Researcher: The target is protein p60 from Corynebacterium: MPYVWGGNGEVGFDCSGLTRWAWAEAGVAIPRTAAEQASGVRVALEDLRPGDLIVWDGHVAMYAGGGRLIEAGNPVQEGPLRTTNAGMRFLGFWRPAG

The starting antibody Fv, numbered sequentially along each chain, is: VH: QVQLQESGPGLVKPSQTLSLTCSFSGFSFSTSGGIIGWIRQPSGKGLEWLAHIGSNGNTEYNPSLKSRLTISKDTSKNQVSLKITSVTAADTAVYFCAHIGAYENYYAYWGQGTLVTVSS VL: DIQMTQSTSSLSASVGDRVTITCRASQSIGIFLNWYQQKPGKAVKLLIYYASNLQSGVPSRFSGSGSGTDYTLTISSLQQEDFATYFCQQELLSPSTFGQGTKLEIK

The two are predicted to dock like this:
């Protein structure tokens, strides 16, 4: 579910909510928790496409293309692709199946 | 200023457990969200990554050595420790600890290393 | 595991020379390639992170390039203090792995 913050039309999400919302717009349901989103097709780094998931055991982000990711925040944050997240275990790159 | 220093026994007999400590300063491990790793180098050879521990306590181990390794942290002392069981001469090396920031994919700061010799 | 290969284990050069050190990954690692410098009796130092970014305090004569599987470290004009061993390292996937090192020696 998109989250409207502050009443001015800004949209915020928790990490797994952002990815679920984005893939629901494409007609694909994916699991509720970040770690469960390490499912579907495992993707190698060189095969990443926009929309693919970067998954940790407590966080998930979405690949934006061009070596960039987007992730939950208020507003949604964009930054460089990474595989570290505050000590959380990296669970891989994943493409939802469906 | 971020600093790391290794300490260890210098000499360990075969079959014993090697215990190493990384003491660090210049950052708060509990609030930084970073990672401390252990890397070793046998004389005249390359660097071998052994293990790391995140500030949240998550651990990862080199699979080739995992059955013999234990990494742990003591947040109150700003220390991370590594134990290697059942050592042999092949474990003789300089042991380094090093730090990765919370969202970084590189070891920005290293200790000077401590030599450990496994000998009868 | 991702294997990192530095095909040259030792390289001789003179002060002022342009020096290139190469590194190859066994699979694509993108930008997740770092370069380190090691001198005897000193802590290992990060030189280049994410293939091409110069670490703070590292002289501008050092540069890195490459993506995918093939990477280079270049020293544009070698200085006396640059004689050391240089390692590449991937930090994309666990276990983290290093090249075997290239020792840069005075000619």
């Amino acid at each position: 579910m998109p989250y409207v913050w502050g009443g001015n039309g800004e949209v915020g999400f928790d990490c797994s909510g952002l990815t679920r919302w984005a893939w629901a717009e494409a007609g694909v349901a994916i699991p509720r928790t970040a770690a469960e989103q390490a499912s579907g097709v495992r993707v190698a780094l060189e095969d990443l496409r926009p929309g693919d998931l970067i998954v940790w055991d407590g966080h998930v982000a979405m690949y934006a293309g061009g070596g960039r990711l987007i992730e939950a925040g208020n507003p949604v944050q964009e930054g460089p692709l990474r595989t570290t997240n505050a000590g959380m275990r990296f669970l891989g790159f994943w493409r939802p199946a469906g | 200023q971020v600093q790391l220093q290794e300490s260890g026994p210098g000499l360990v007999k075969p079959s014993q457990t090697l215990s190493l400590t990384c003491s660090f300063s210049g950052f708060s491990f509990s609030t930084s969200g970073g990672i401390i790793g252990w890397i070793r180098q046998p004389s005249g050879k390359g660097l071998e990554w052994l293990a790391h521990i995140g500030s949240n306590g998550n651990t990862e181990y080199n699979p080739s050595l995992k059955s013999r390794l234990t990494i742990s942290k003591d947040t109150s002392k700003n220390q991370v420790s590594l134990k290697i069981t059942s050592v042999t001469a092949a474990d003789t090396a300089v042991y380094f600890c090093a730090h990765i920031g919370a969202y970084e994919n590189y070891y920005a700061y290293w200790g000077q290393g401590t030599l450990v010799t496994v000998s009868s | 595991d991702i294997q990192m290969t530095q095909s040259t284990s030792s390289l001789s050069a003179s002060v002022g020379d342009r020096v290139t050190i190469t590194c190859r990954a066994s699979q694509s690692i993108g930008i997740f390639l770092n370069w380190y410098q090691q001198k005897p009796g000193k802590a290992v130092k990060l030189l280049i992170y994410y293939a091409s970014n110069l670490q703070s305090g590292v002289p501008s004569r050092f540069s890195g390039s490459g993506s995918g599987t093939d990477y280079t470290l270049t020293i544009s004009s070698l200085q006396q203090e640059d004689f050391a061993t240089y390692f590449c390292q991937q930090e994309l996937l666990s276990p983290s792995t290093f090249g075997q090192g290239t020792k840069l020696e005075i000619k």

How does it sit?

Modeller: All structures and outcomes here are computed predictions, unverified by measurement. VH lies along the target's loop from R82 to R89, with CDR-H3 hydrogen-bonding to T83, T84 and A86, and CDR-H2 meeting G87 and R89. VL adds F32, L92 and L93 against a largely hydrophobic target surface including L45, L81, F90 and F93.

Researcher: Does the mutant with N to L at VH position 56 and N to Q at VH position 105 hold the target more tightly?

Modeller: Seemingly yes, by prediction, and it becomes the running best. VH Q105 keeps the hydrogen bonds to target T83 and, being longer, also rests against R82, T83 and T84. VH L56 only grazes target M88, where asparagine lay against G87. Glutamine's reach may explain the gain, but neither mutation is isolated.

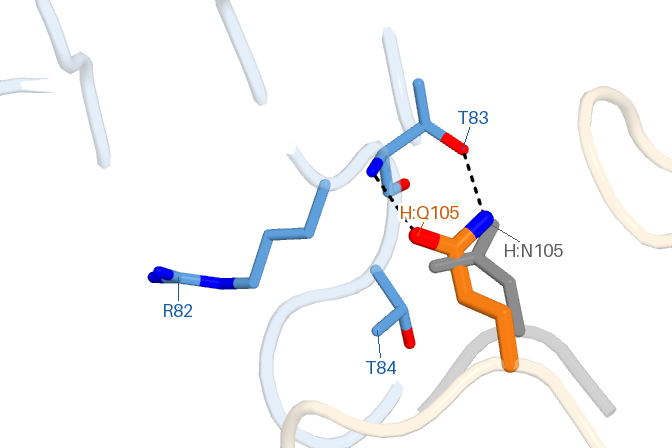
N to Q at VH position 105, with the old side chain gray, the new one orange, and target R82, T83 and T84 blue. These views use one predicted model apiece and draw its polar contacts as dashes; some don't hold up in repeat predictions, and the text doesn't count them.

Researcher: Is H to Y at VH position 52, with G to L at VL position 30, harmful or helpful?

Modeller: Very harmful, the predictions suggest. The original residues just brush target G87 and L45, respectively, and the mutant cannot be placed reliably. Added bulk may crowd either site.

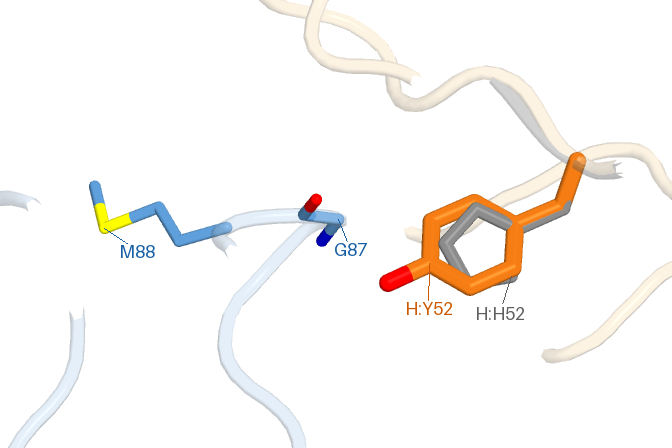
H to Y at VH position 52, overlaid on the earlier pose beside target G87 and M88.

Researcher: Would E to K at VH position 60, with S to Y at VL position 28, strengthen the grip?

Modeller: No, the predicted grip weakens greatly, and no dependable pose emerges. VH E60 lies against target R89, so lysine might repel it. The tyrosine, replacing a serine that skims target L45 and E46, could also contribute.

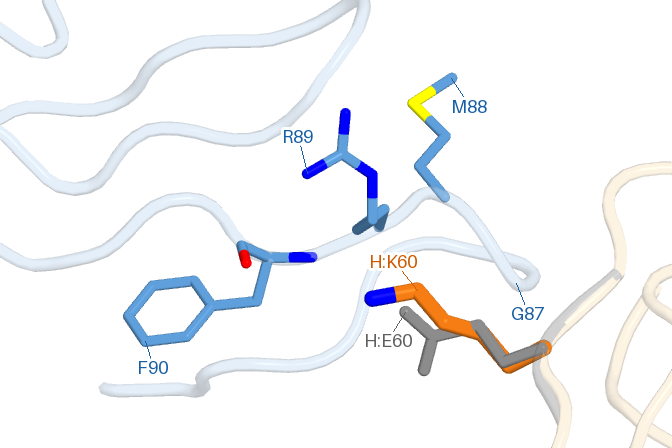
E to K at VH position 60, overlaid on the earlier pose near target R89 and F90.

Researcher: With S to R at VL position 28, would binding suffer?

Modeller: No, it is expected to hold steady, so the running best stands. Arginine settles against target E46, which serine hardly reaches, but no salt bridge appears despite the opposite charges.

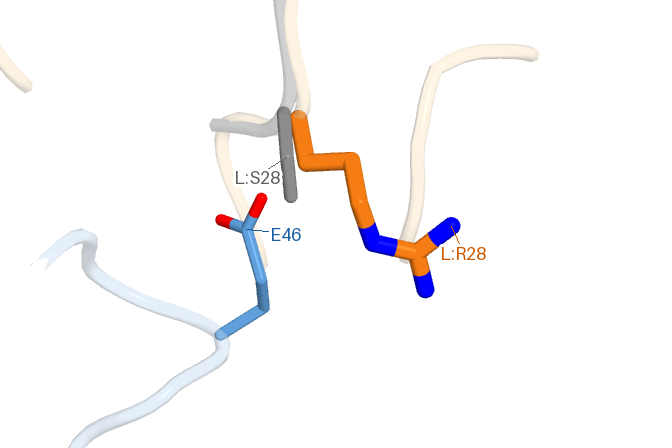
S to R at VL position 28, beside target E46.

Researcher: Does N to Y at VH position 58 give a tighter hold?

Modeller: Seemingly yes; predicted binding improves, and the mutation joins the running best. Tyrosine covers target G87 and M88, as asparagine does, while VH H52 now presses on G87 and hydrogen-bonds to its backbone. The broad ring may help seat CDR-H2 against the backbone that glycine leaves exposed.

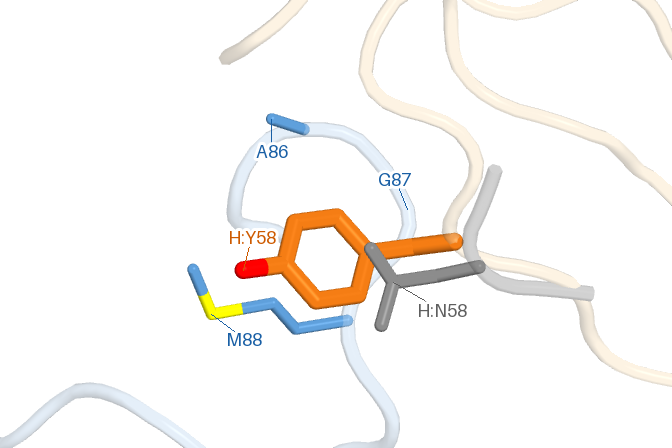
N to Y at VH position 58, beside target A86, G87 and M88.

Researcher: Is L to V at VL position 92 harmful or helpful?

Modeller: Apparently very harmful to modelled binding. The backbone hydrogen bond to target T83 survives, but contact with target L45 goes. Valine is probably too short to meet that hydrophobic partner.

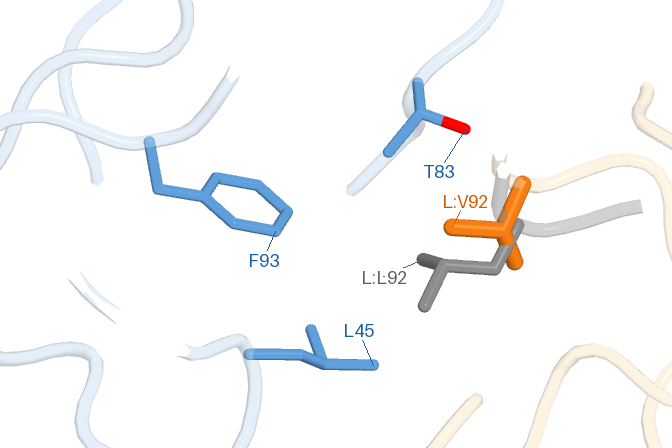
L to V at VL position 92, with target L45, T83 and F93.

Researcher: Would I to N at VH position 35, plus F to D at VL position 32, strengthen binding?

Modeller: No, computed binding falls sharply. VH N35 gives up isoleucine's contacts with target A86 and G87, VL D32 loses the ring's contacts with target L81 and R82, and the pose shifts. Both mutations remove nonpolar surface, so either could be responsible.

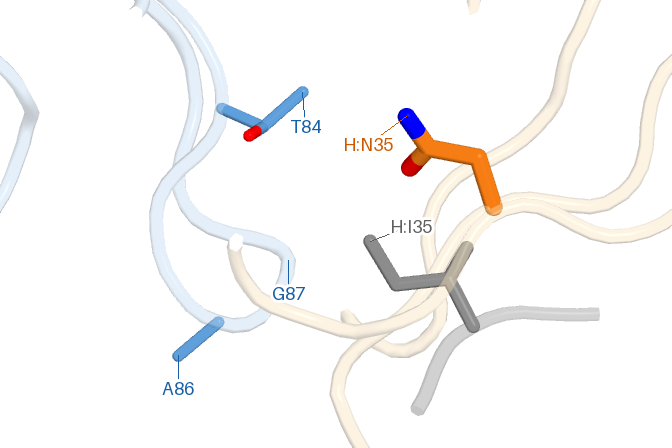
I to N at VH position 35, with target T84, A86 and G87.

Researcher: With I to R at VH position 35 and Y back to N at VH position 58, would binding suffer?

Modeller: Yes, severely, by prediction, leaving no trustworthy pose. The favorable tyrosine is gone, and a long, charged arginine probably fits poorly where isoleucine meets target A86 and G87.

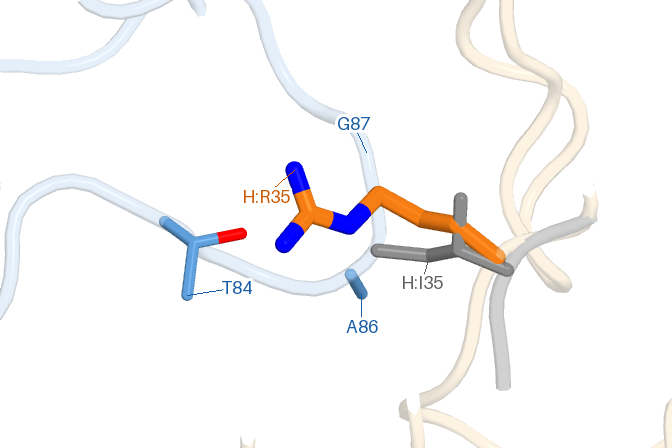
I to R at VH position 35, overlaid on the earlier pose near target T84, A86 and G87.

Researcher: Does the mutant with T to I at VH position 59 and Q to Y at VH position 105 hold on more tightly?

Modeller: Seemingly not; its predicted grip loosens greatly, and its placement is uncertain. VH T59 only skims target G87, whereas VH Q105 hydrogen-bonds to target T83. Replacing that amide with a bulky ring is the likelier cause, though this pair cannot establish it.

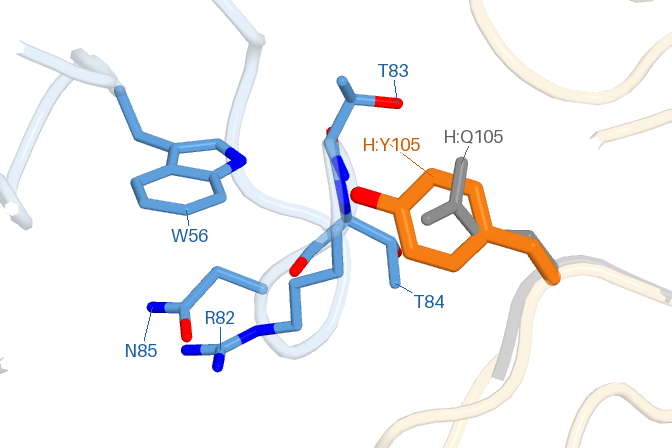
Q to Y at VH position 105, overlaid on the earlier pose near target W56, R82, T83 and T84.

Researcher: Is G to I at VH position 33, with L to W at VL position 92, harmful or helpful?

Modeller: Strongly harmful, as modelled. VH I33 meets target A86 more fully than glycine does, and VL W92 keeps target L45 while spreading onto T83 and F93. These added contacts do not explain the loss.

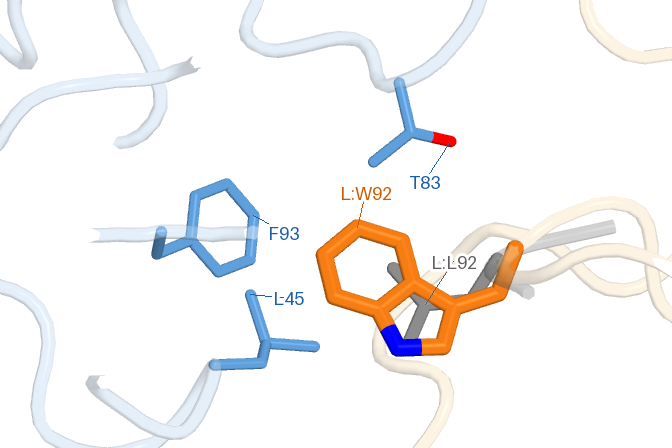
L to W at VL position 92, with target L45, T83 and F93.

Researcher: Would Q to L at VH position 105 strengthen the grip?

Modeller: No, the expected grip is far weaker, with no convincing pose. Leucine is similar in size but cannot make glutamine's side-chain hydrogen bonds to target T83, which suggests that this site needs a polar partner.

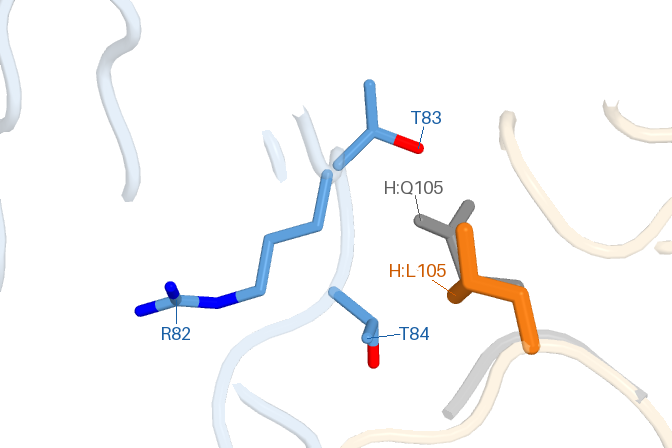
Q to L at VH position 105, overlaid on the earlier pose beside target R82, T83 and T84.

Researcher: If A to Y at VH position 102 were made, would binding suffer?

Modeller: No, predicted binding holds steady, and the running best keeps alanine. Its backbone hydrogen bond to target A86 disappears in the mutant, and tyrosine finds no lasting contact. That bond may be dispensable.

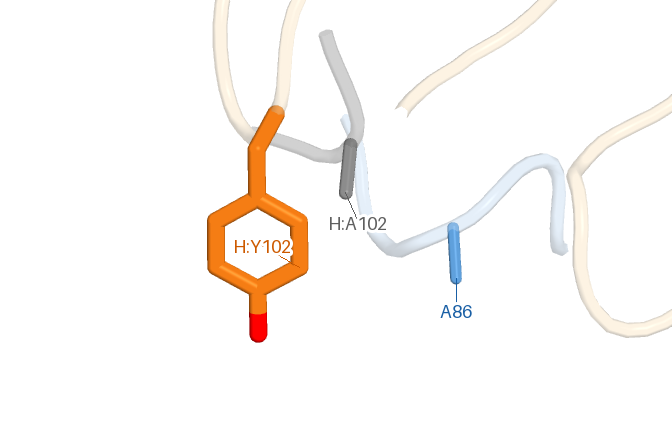
A to Y at VH position 102, near target A86.

Researcher: Does G to Y at VH position 54 tighten the hold?

Modeller: Seemingly not; the modelled hold is much looser. Glycine hardly touches target A86, while tyrosine reaches G87, M88 and R89. However, VH I35 loses its target contacts and VH H52 its hydrogen bond to G87. The ring seems to displace more useful interactions.

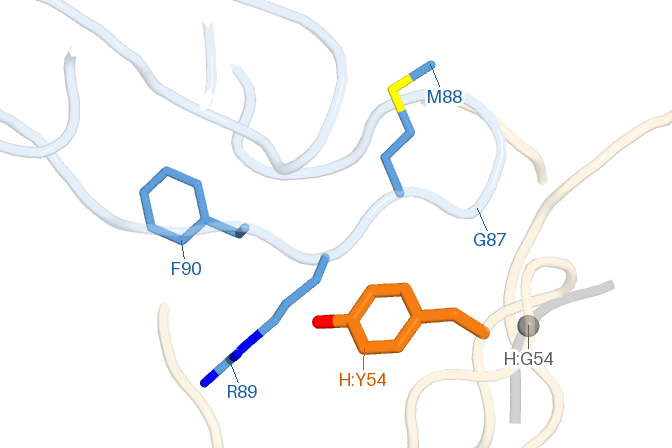
G to Y at VH position 54, with the old binder overlaid on the new pose near target G87, M88 and R89.

Researcher: Are Y to S at VH position 103 and Q to S at VH position 105 harmful or helpful together?

Modeller: Very harmful, by prediction, and the pose is unresolved. The original side chains together cover target R82 through N85. Serines are probably too short to do so, even though they can form hydrogen bonds.

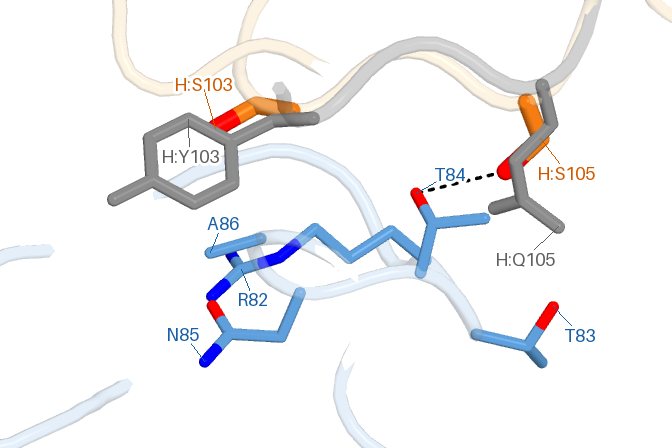
Y to S at VH position 103 and Q to S at VH position 105, with target R82 through A86.

Researcher: Would E to D at VH position 60, with Y to K at VH position 103, strengthen binding?

Modeller: No, computed binding stays roughly where it is, and neither is kept. VH D60 still meets target R89. VH K103 retains contact with target R82, loses N85 and forms a salt bridge with E71. Repulsion from R82 may offset that attraction.

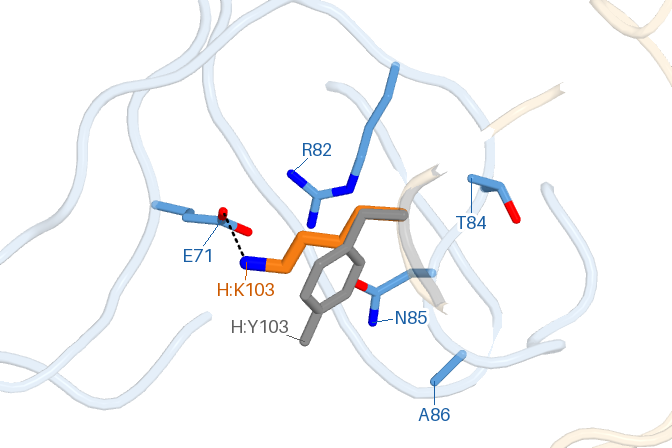
Y to K at VH position 103, with target E71, R82 and N85.

Researcher: With A to T at VH position 102 and L to F at VL position 93, would binding suffer?

Modeller: Yes, predicted binding suffers greatly. VH T102 keeps the backbone bond to target A86 and adds contact there, while VL F93 retains target F90 and gains target F93. The contacts offer no clear reason for the decline.

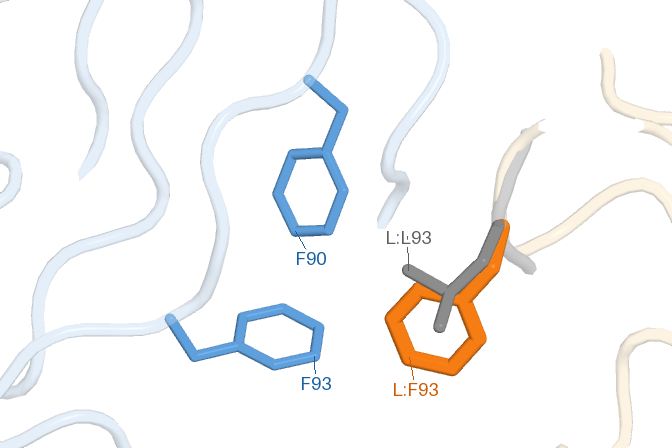
L to F at VL position 93, beside target F90 and F93.

Researcher: Does the mutant with Y to V at VH position 58 hold on more tightly?

Modeller: Seemingly not; its predicted grip is far looser. Valine only brushes target G87, M88 and R89, and VH H52 loses its hold on G87. A new salt bridge between VH E60 and target R89 apparently cannot compensate. This again suggests that tyrosine supports its neighbors.

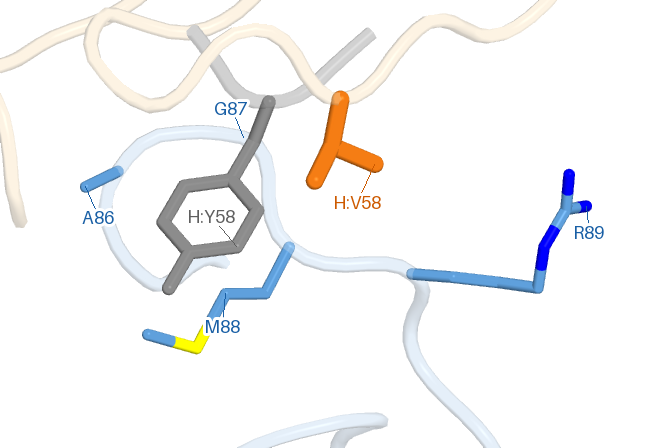
Y to V at VH position 58, with target G87, M88 and R89.

Researcher: Which design comes out best overall?

Modeller: The one carrying N to L at position 56, N to Y at position 58 and N to Q at position 105, all in VH: VH: QVQLQESGPGLVKPSQTLSLTCSFSGFSFSTSGGIIGWIRQPSGKGLEWLAHIGSLGYTEYNPSLKSRLTISKDTSKNQVSLKITSVTAADTAVYFCAHIGAYEQYYAYWGQGTLVTVSS VL: DIQMTQSTSSLSASVGDRVTITCRASQSIGIFLNWYQQKPGKAVKLLIYYASNLQSGVPSRFSGSGSGTDYTLTISSLQQEDFATYFCQQELLSPSTFGQGTKLEIK

It is predicted to bind better than the start, with moderate confidence in its interface.

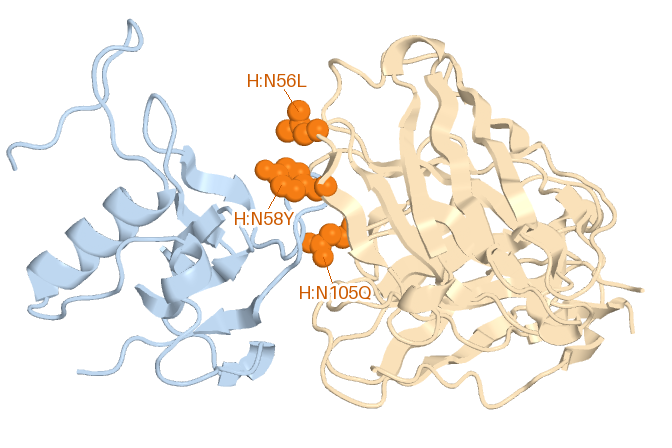
The whole final complex, with the target pale blue, the binder pale orange and the side chains that differ from the start as orange spheres.

Researcher: What does this target want from a binder?

Modeller: The predictions favor a close fit along its loop from L81 to F90. At VH 105, that means glutamine, polar and long enough to bond to target T83 while touching its neighbors. At VH 58, it means tyrosine over target G87 and M88, with VH H52 bonding to the G87 backbone. At VL 92, leucine reaches target L45 where valine falls short.

They also favor keeping nonpolar VH I35, VL F32 and VL L93, and an acidic VH 60 beside target R89, though that evidence comes from paired mutations. VL 28, VH 102 and VH 103 tolerate some change.

They disfavor leucine at VH 105, valine at VH 58 and a bulky ring at VH 54. Mutants with larger aromatics at VL 92 or 93 also fare poorly, each alongside another mutation, so extra contact alone is no assurance of better predicted binding.